# Substitutions in a minibinder against a response regulator

The target was a response regulator from Plastoroseomonas hellenica.

Target sequence: MDKKAAVLVVEDEWPIAEMIAHILRRLGYEVLGEAPSVRVAMDMIDGGPDLALLDIQLGRETSYPVADELARRGIPFAFVTSYSRQDLPERFARCLLLSKPFGERALQGLLNELQQARLTGSAGA

Starting binder sequence: MRRLRRRVARRARAYARKHGLRAAKRLLRRFIAFRGPLAGDPLIGEMLRVLVETFFEVRKELRQ

The predicted pose of the binder on its target:
Amino acid sequence: MDKKAAVLVVEDEWPIAEMIAHILRRLGYEVLGEAPSVRVAMDMIDGGPDLALLDIQLGRETSYPVADELARRGIPFAFVTSYSRQDLPERFARCLLLSKPFGERALQGLLNELQQARLTGSAGA
Amino acid sequence: MRRLRRRVARRARAYARKHGLRAAKRLLRRFIAFRGPLAGDPLIGEMLRVLVETFFEVRKELRQ
């Protein structure tokens, strides 16, 4: 039996983070944490997430430093955001991106892609 | 469900008292927009009800 992946959710608007966490748990994932800022997300990365979902805009800062650290550690991640792919820095042009708003099916598909990347040793960056 | 209601109510109250009702209204609007296709989910519907109820309670308290 395969163990469920632990997911870090990086989102500064707490009701949206709760909504994402609820869907993750219904899909069978463990929620490692809900980080509202880059600093908190960096601390939670040390807890060893298997996957991460990142909103880009976190108040006055972006999650790009978190994405860079996840890539450095080989942790698959995707952006879950209102931004379009064309708004991303070039270094993230190939990253998985899910547009808000989204349904459970779309989130499930994204997580399946991330889980495959983790199990084959490929990073989401 | 009961623990979710308590957690959401506590966070919503703290948020509205700390940031004001204008910010609480913006948060509610963004939550409704991001709900999108998930609007039929019973837990997400309960979150919305609790957010709305709590923000109205805080508004009443602040107007006293």
């Amino acid at each position: 039996m395969d163990k469920k992946a632990a997911v870090l959710v990086v989102e500064d608007e707490w009701p949206i983070a709760e909504m994402i966490a609820h869907i993750l748990r219904r899909l069978g994932y463990e929620v490692l944490g809900e980080a509202p800022s880059v600093r908190v997300a960096m601390d939670m990365i040390d807890g060893g997430p298997d996957l991460a979902l990142l909103d880009i805009q976190l108040g006055r800062e972006t999650s790009y430093p978190v994405a860079d650290e996840l890539a450095r550690r080989g942790i698959p991640f995707a952006f879950v955001t209102s931004y379009s792919r064309q708004d991303l820095p070039e270094r993230f042009a190939r990253c998985l991106l899910l547009s808000k708003p989204f349904g459970e099916r779309a989130l499930q598909g994204l997580l399946n892609e991330l889980q495959q990347a983790r199990l084959t040793g490929s990073a989401g960056a | 469900m009961r623990r979710l209601r308590r957690r959401v109510a506590r966070r919503a109250r703290a948020y509205a008292r700390k940031h004001g009702l204008r910010a609480a209204k913006r948060l509610l609007r963004r939550f409704i927009a991001f709900r999108g296709p998930l609007a039929g989910d019973p837990l997400i519907g309960e979150m919305l009800r609790v957010l709305v109820e709590t923000f109205f309670e805080v508004r009443k308290e602040l107007r006293q």

All structures and outcomes described here were computed predictions of the binding interface, not measurements.

1. With R35→L in the binder, contact with the target was predicted to persist unchanged. Arginine had only grazed target M19, and leucine merely brushed M19 and F102, so neither side chain appeared to contribute much. The starting sequence remained the working design.

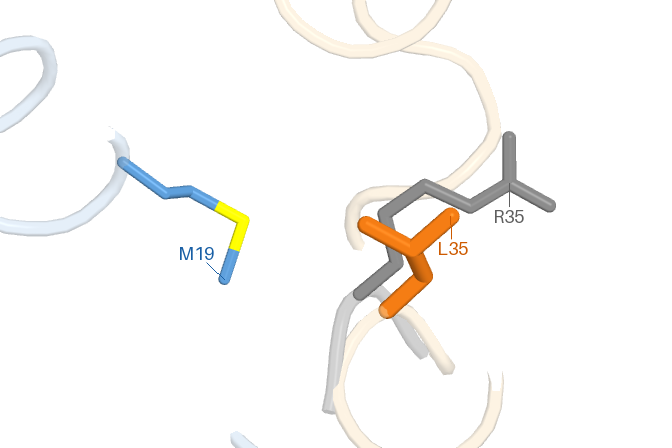
R35→L beside target M19, with the old side chain gray, the new one orange and the target blue. These views use one predicted model apiece and draw its polar contacts as dashes; some don't hold up in repeat predictions, and the text doesn't count them.

2. Predicted binding was impaired by L27→K. Leucine, on helix 2, had rested against target E13 and P15. Lysine formed a salt bridge with E13 and lay against W14 and P15, but the bridge perhaps failed to repay the cost of placing a charge beside nonpolar rings. Leucine was retained.

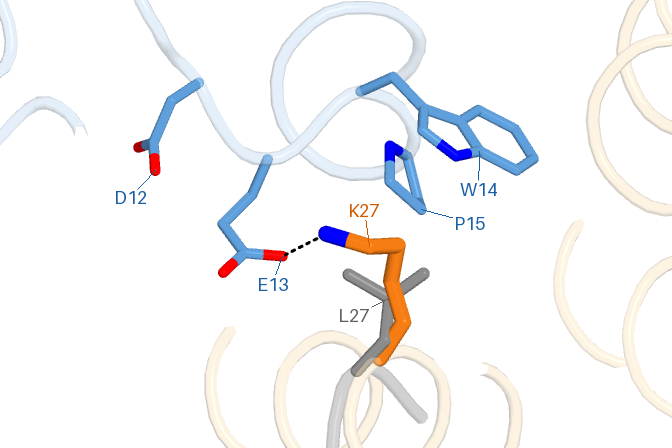
L27→K with target D12, E13, W14 and P15.

3. The A12→K, D41→N mutant was no different from the working design in computed binding. Lysine met target W14 as alanine had, while asparagine in the binder's loop gave up both a salt bridge to target R26 and a likely repulsion from E104. These effects may have cancelled, and neither substitution was kept.

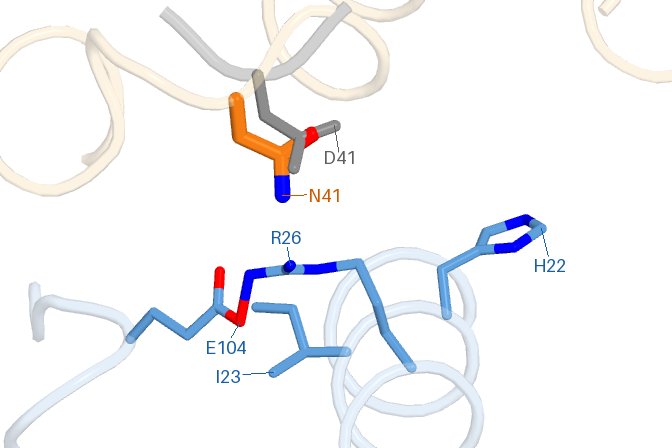
D41→N with target H22, I23, R26 and E104.

4. Together, L27→H and L38→I greatly reduced predicted engagement and were discarded. Binder L27 had touched target E13 and P15, and loop residue L38 had nestled among target M19, I23, G103 and E104. The mutant could not be placed reliably on the target, so contacts could not show which substitution did the harm.

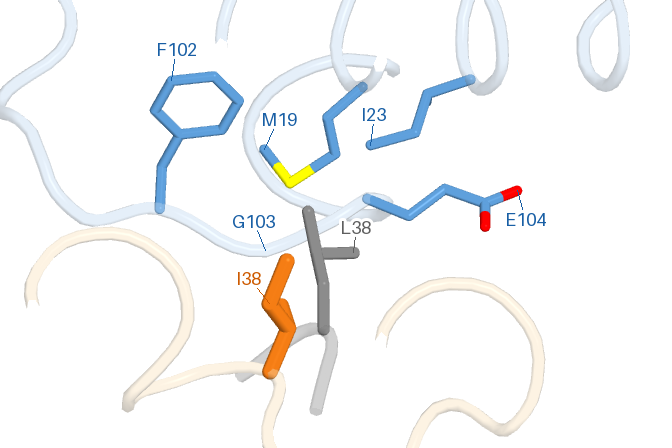
L38→I with target M19, I23, F102, G103 and E104.

5. The R35→Y mutant was predicted to bind better and became the working design. Where arginine had scarcely reached target M19, tyrosine packed against I16, M19 and P101. Its broad ring probably covered this nonpolar patch as leucine had not. Elsewhere, binder L4 gained contact with target H22 and binder Y15 with target W14, although helix 2 lost some other packing.

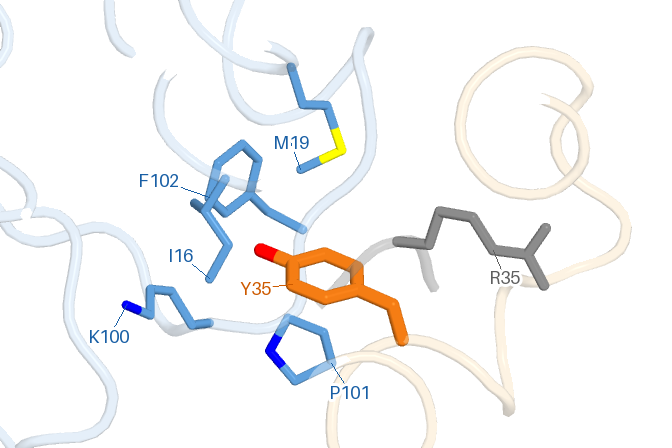
R35→Y with target I16, M19, K100, P101 and F102.

6. With D41→S, modelled affinity stayed where it was. By now the aspartate only skimmed target E104, and serine found no lasting partner, so there was apparently little to lose. Binder I44 and M47 gained contact with target M19 without evident benefit, and D41 stayed.

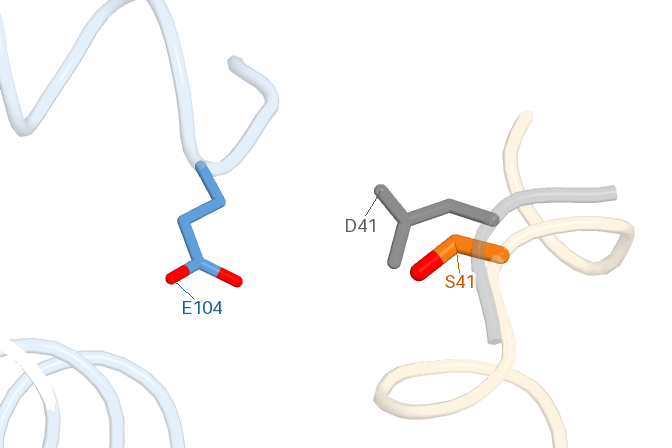
D41→S near target E104.

7. When D41→A was applied, the interaction was expected to hold steady. Alanine made no persistent contact in place of the marginal one with target E104. Like the serine mutant, it suggested that the charge here mattered little. The working design was unchanged.

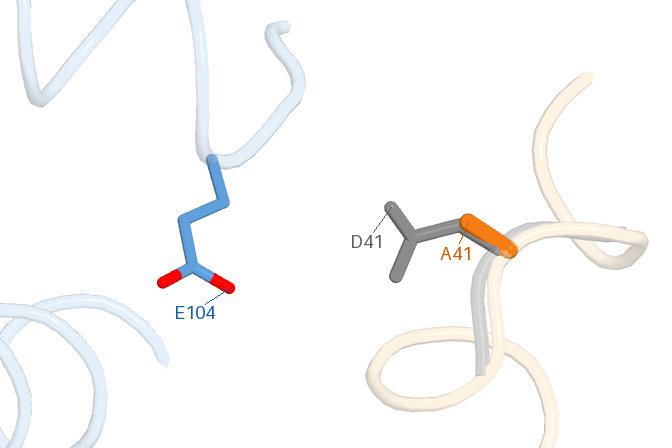
D41→A near target E104.

8. Computed binding was severely impaired by R7→E with Y35→L, and both were rejected. No dependable pose emerged, leaving only the old contacts as a guide. Binder R7 had formed a salt bridge with target E18, which glutamate would tend to repel, and leucine removed the ring that covered target I16, M19 and P101. Either change could have contributed.

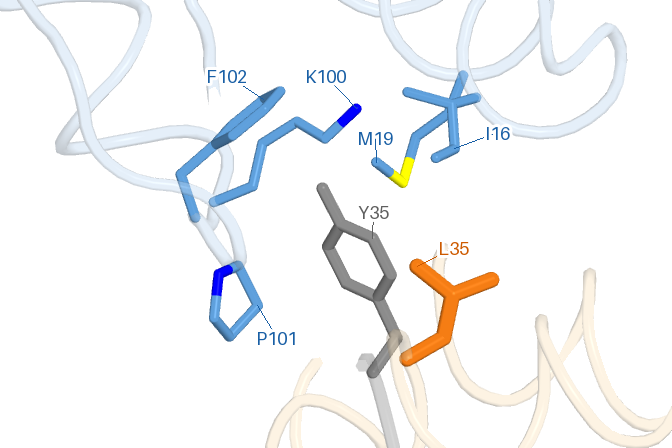
Y35→L laid onto the earlier design's pose, with target I16, M19, K100, P101 and F102.

9. The R11→N, Y35→W mutant was a weaker predicted binder than the working design and was set aside. Asparagine still touched target W14 but lost arginine's salt bridges to E18 and E34. Tryptophan kept tyrosine's partners and added target K100 and F102. The lost charge pairing seemed the likelier cause, although the larger ring was never tested alone.

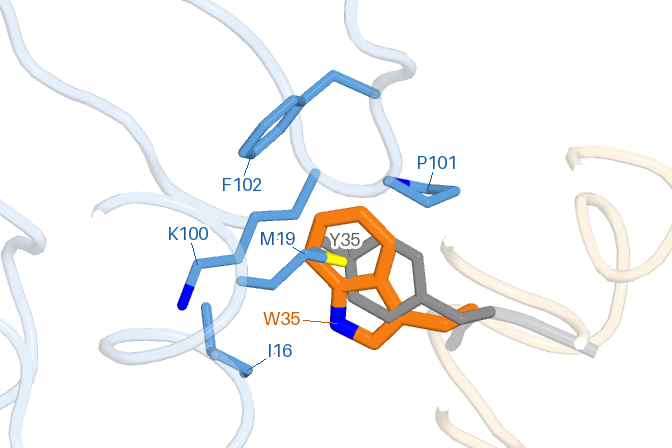
Y35→W with target I16, M19, K100, P101 and F102.

10. The joint effect of L4→D and R30→K was to reduce modelled engagement, so neither was adopted. Aspartate lost leucine's packing against target H22, whereas lysine preserved the salt bridge to target E13. This pointed toward position 4 on helix 1, without clearing the lysine.

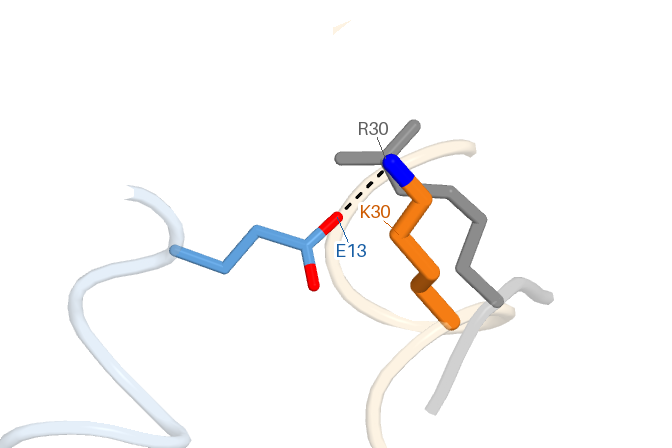
R30→K beside target E13.

11. The L4→Q mutant was predicted to bind worse. Glutamine still lay against target H22 and added hydrogen bonds to the side chain and backbone of E18. Polar groups must shed water to form such bonds, which may explain why nonpolar leucine served better. L4 was retained.

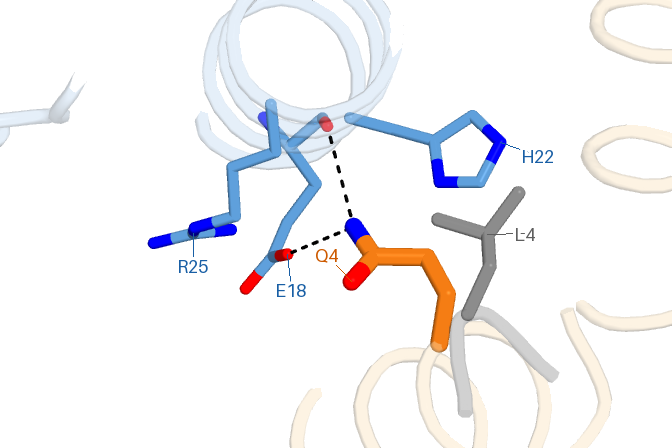
L4→Q with target E18, H22 and R25.

12. With R7→N and Y35→I, computed affinity fell, and the pair was dropped. The salt bridge to target E18 became a hydrogen bond, while isoleucine hardly reached target M19 and left I16 and P101 to other binder residues. Weaker charge attraction and the missing ring were both plausible causes.

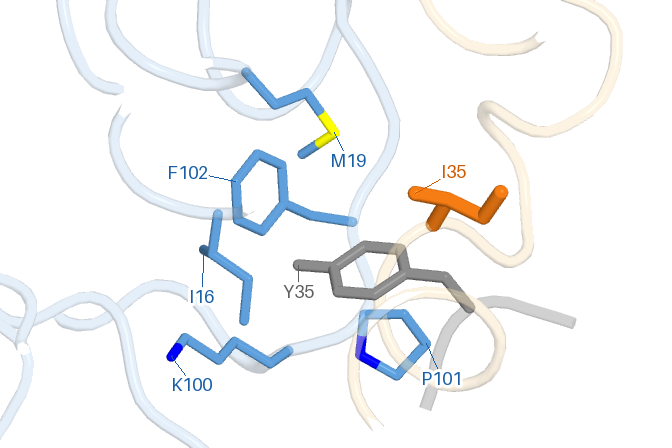
Y35→I with target I16, M19, K100, P101 and F102.

13. When L51→F was applied, contact with the target was predicted to strengthen. Leucine on helix 3 had reached only target W14, whereas phenylalanine spanned W14, P15 and E18. The larger, flat side chain probably fitted this stretch of target helix more fully, though neighboring contacts also shifted. F51 entered the working design.

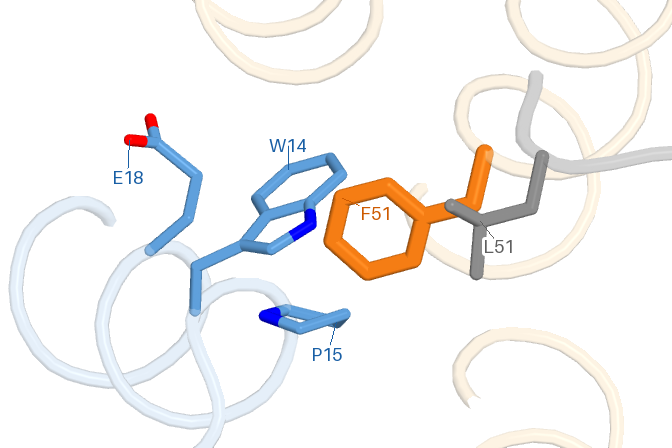
L51→F with target W14, P15 and E18.

14. Modelled binding was impaired by L27→I, so leucine stayed. Both isomers touched target E13, W14 and P15, and these contacts did not explain the difference. Branching nearer the backbone may have disturbed the surrounding fit: among other shifts, binder F51 lost contact with target W14.

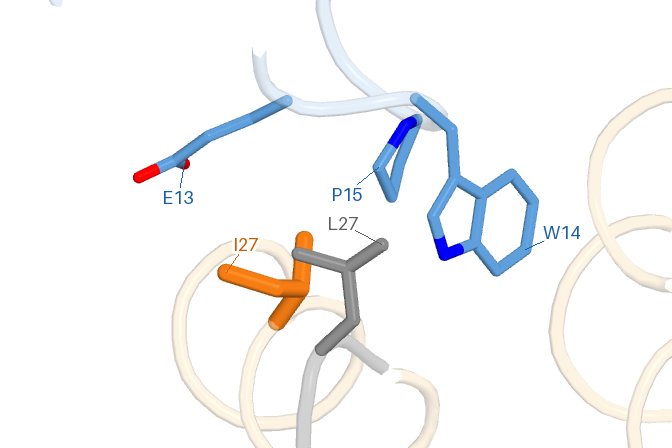
L27→I with target E13, W14 and P15.

15. The A12→W, F34→Q mutant was a stronger predicted binder than the working design, and both substitutions were carried forward. Tryptophan offered target W14 a much larger surface than alanine had. Glutamine traded phenylalanine's packing against target K100 for glancing contacts with E13, I16, K100 and P101. Aromatic packing was a plausible source of the gain, but neither substitution was tested alone.

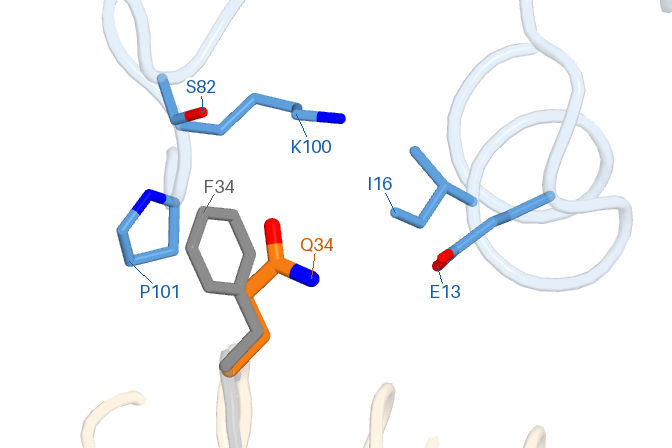
F34→Q with target E13, I16, S82, K100 and P101.

16. After P42→T, computed engagement was comparable to that of the working design. Neither residue, at the start of helix 3, made sustained contact with the target, which fitted the neutral result. Proline was kept.

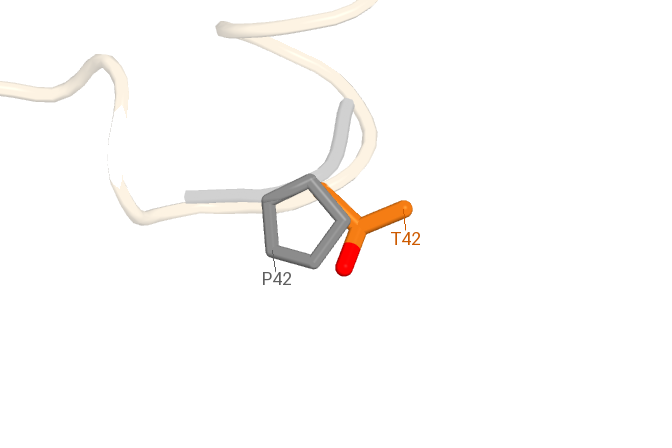
P42→T, with no target residue near enough to be drawn.

17. The R7→H, L43→K mutant was expected to bind worse and was not adopted. Histidine, usually uncharged, replaced the salt bridge to target E18 with a hydrogen bond. Leucine had lain against target I23 and R26; lysine left I23 and paired with E104, but brought its positive charge close to R26. The effects could not be separated.

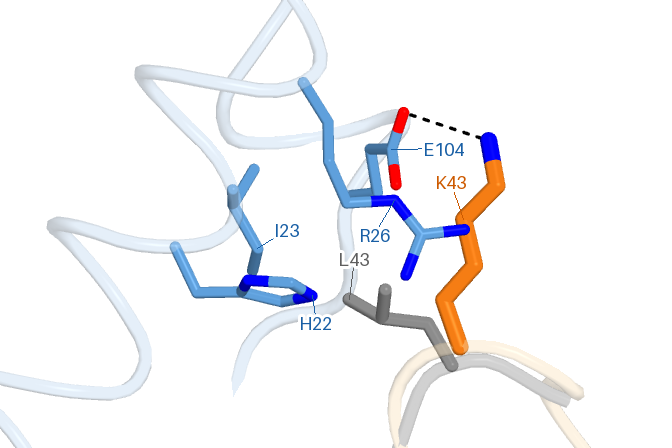
L43→K with target H22, I23, R26 and E104.

18. With L43→A, predicted affinity rose, and alanine joined the working design. It kept contact with target I23 and R26 and added E104. Nearby, binder D41 now met target G103 and hydrogen-bonded to the backbone of E104, despite their like charges. The smaller side chain may have let the binder's loop settle closer.

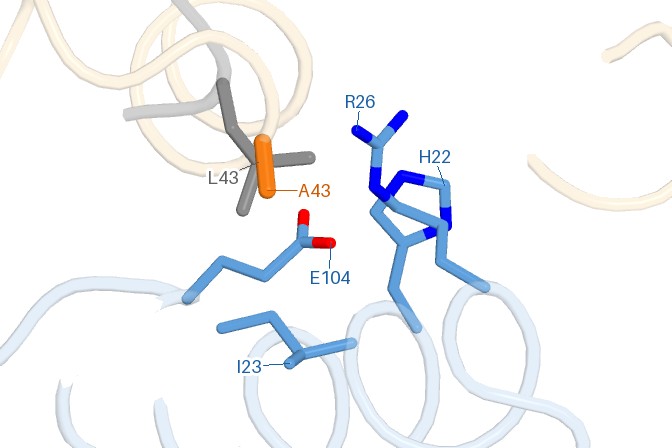
L43→A with target H22, I23, R26 and E104.

19. When F31→I and T54→L were applied, binding was predicted to remain about the same, and neither was kept. I31 held target P15 and I16 but lost M19, which binder F51 picked up, perhaps in compensation. Position 54 had no stable target contact before or after.

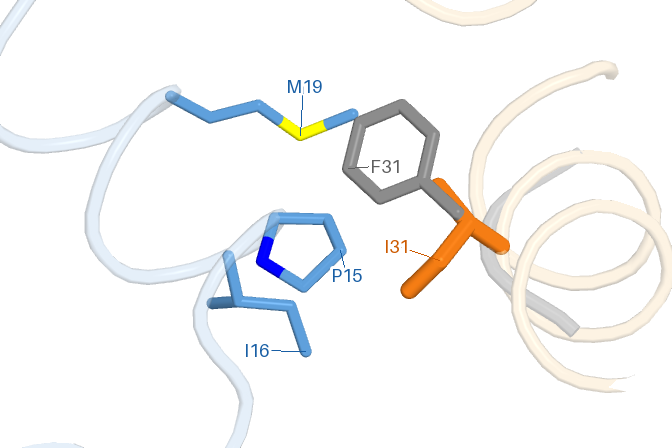
F31→I with target P15, I16 and M19.

The best design overall was mutant 18, which carried A12→W, F34→Q, R35→Y, L43→A and L51→F. It was predicted to bind far better than the starting design, with a confidently modelled interface.

Final binder sequence: MRRLRRRVARRWRAYARKHGLRAAKRLLRRFIAQYGPLAGDPAIGEMLRVFVETFFEVRKELRQ

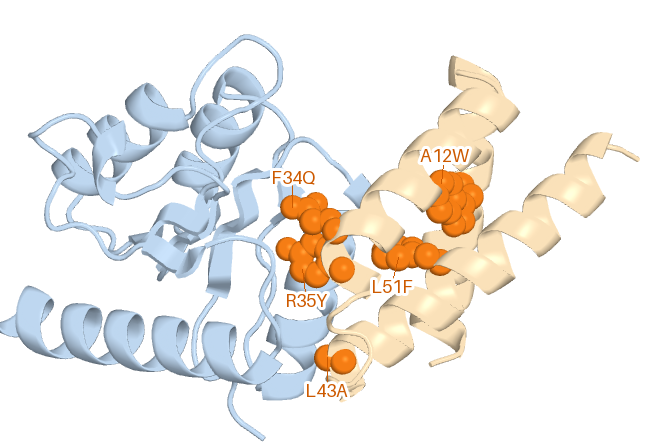
The final complex, with the target pale blue, the binder pale orange and side chains that differ from the start as orange spheres.

The predictions favored aromatic side chains against the target's nonpolar patches. Binder F51 covered target W14 and P15, and binder W12, which helped in combination with Q34, also met W14. Binder Y35 lay against target M19, P101 and F102, with binder F31, L38, I44 and M47 sharing that surface. Bulk was not preferred everywhere: alanine did best at binder position 43, facing target I23, R26 and E104. Leucine was the best residue tried at binder position 4, against target H22, and at position 27, against target W14 and P15.

Around this packing, the predictions favored keeping positive charges opposite the target's glutamates: binder R7 with E18, R11 with E18 and E34, and R30 with E13. Every mutant that replaced one of these arginines fared worse, although each also carried another substitution. The changes to avoid were polar residues at binder position 4, lysine or isoleucine at 27 and, less certainly, loss of those arginines or the ring at 35. Binder positions 31, 41, 42 and 54 tolerated the substitutions tried. A new hydrogen bond or salt bridge did not improve predicted binding when it came at the expense of a well-fitted leucine.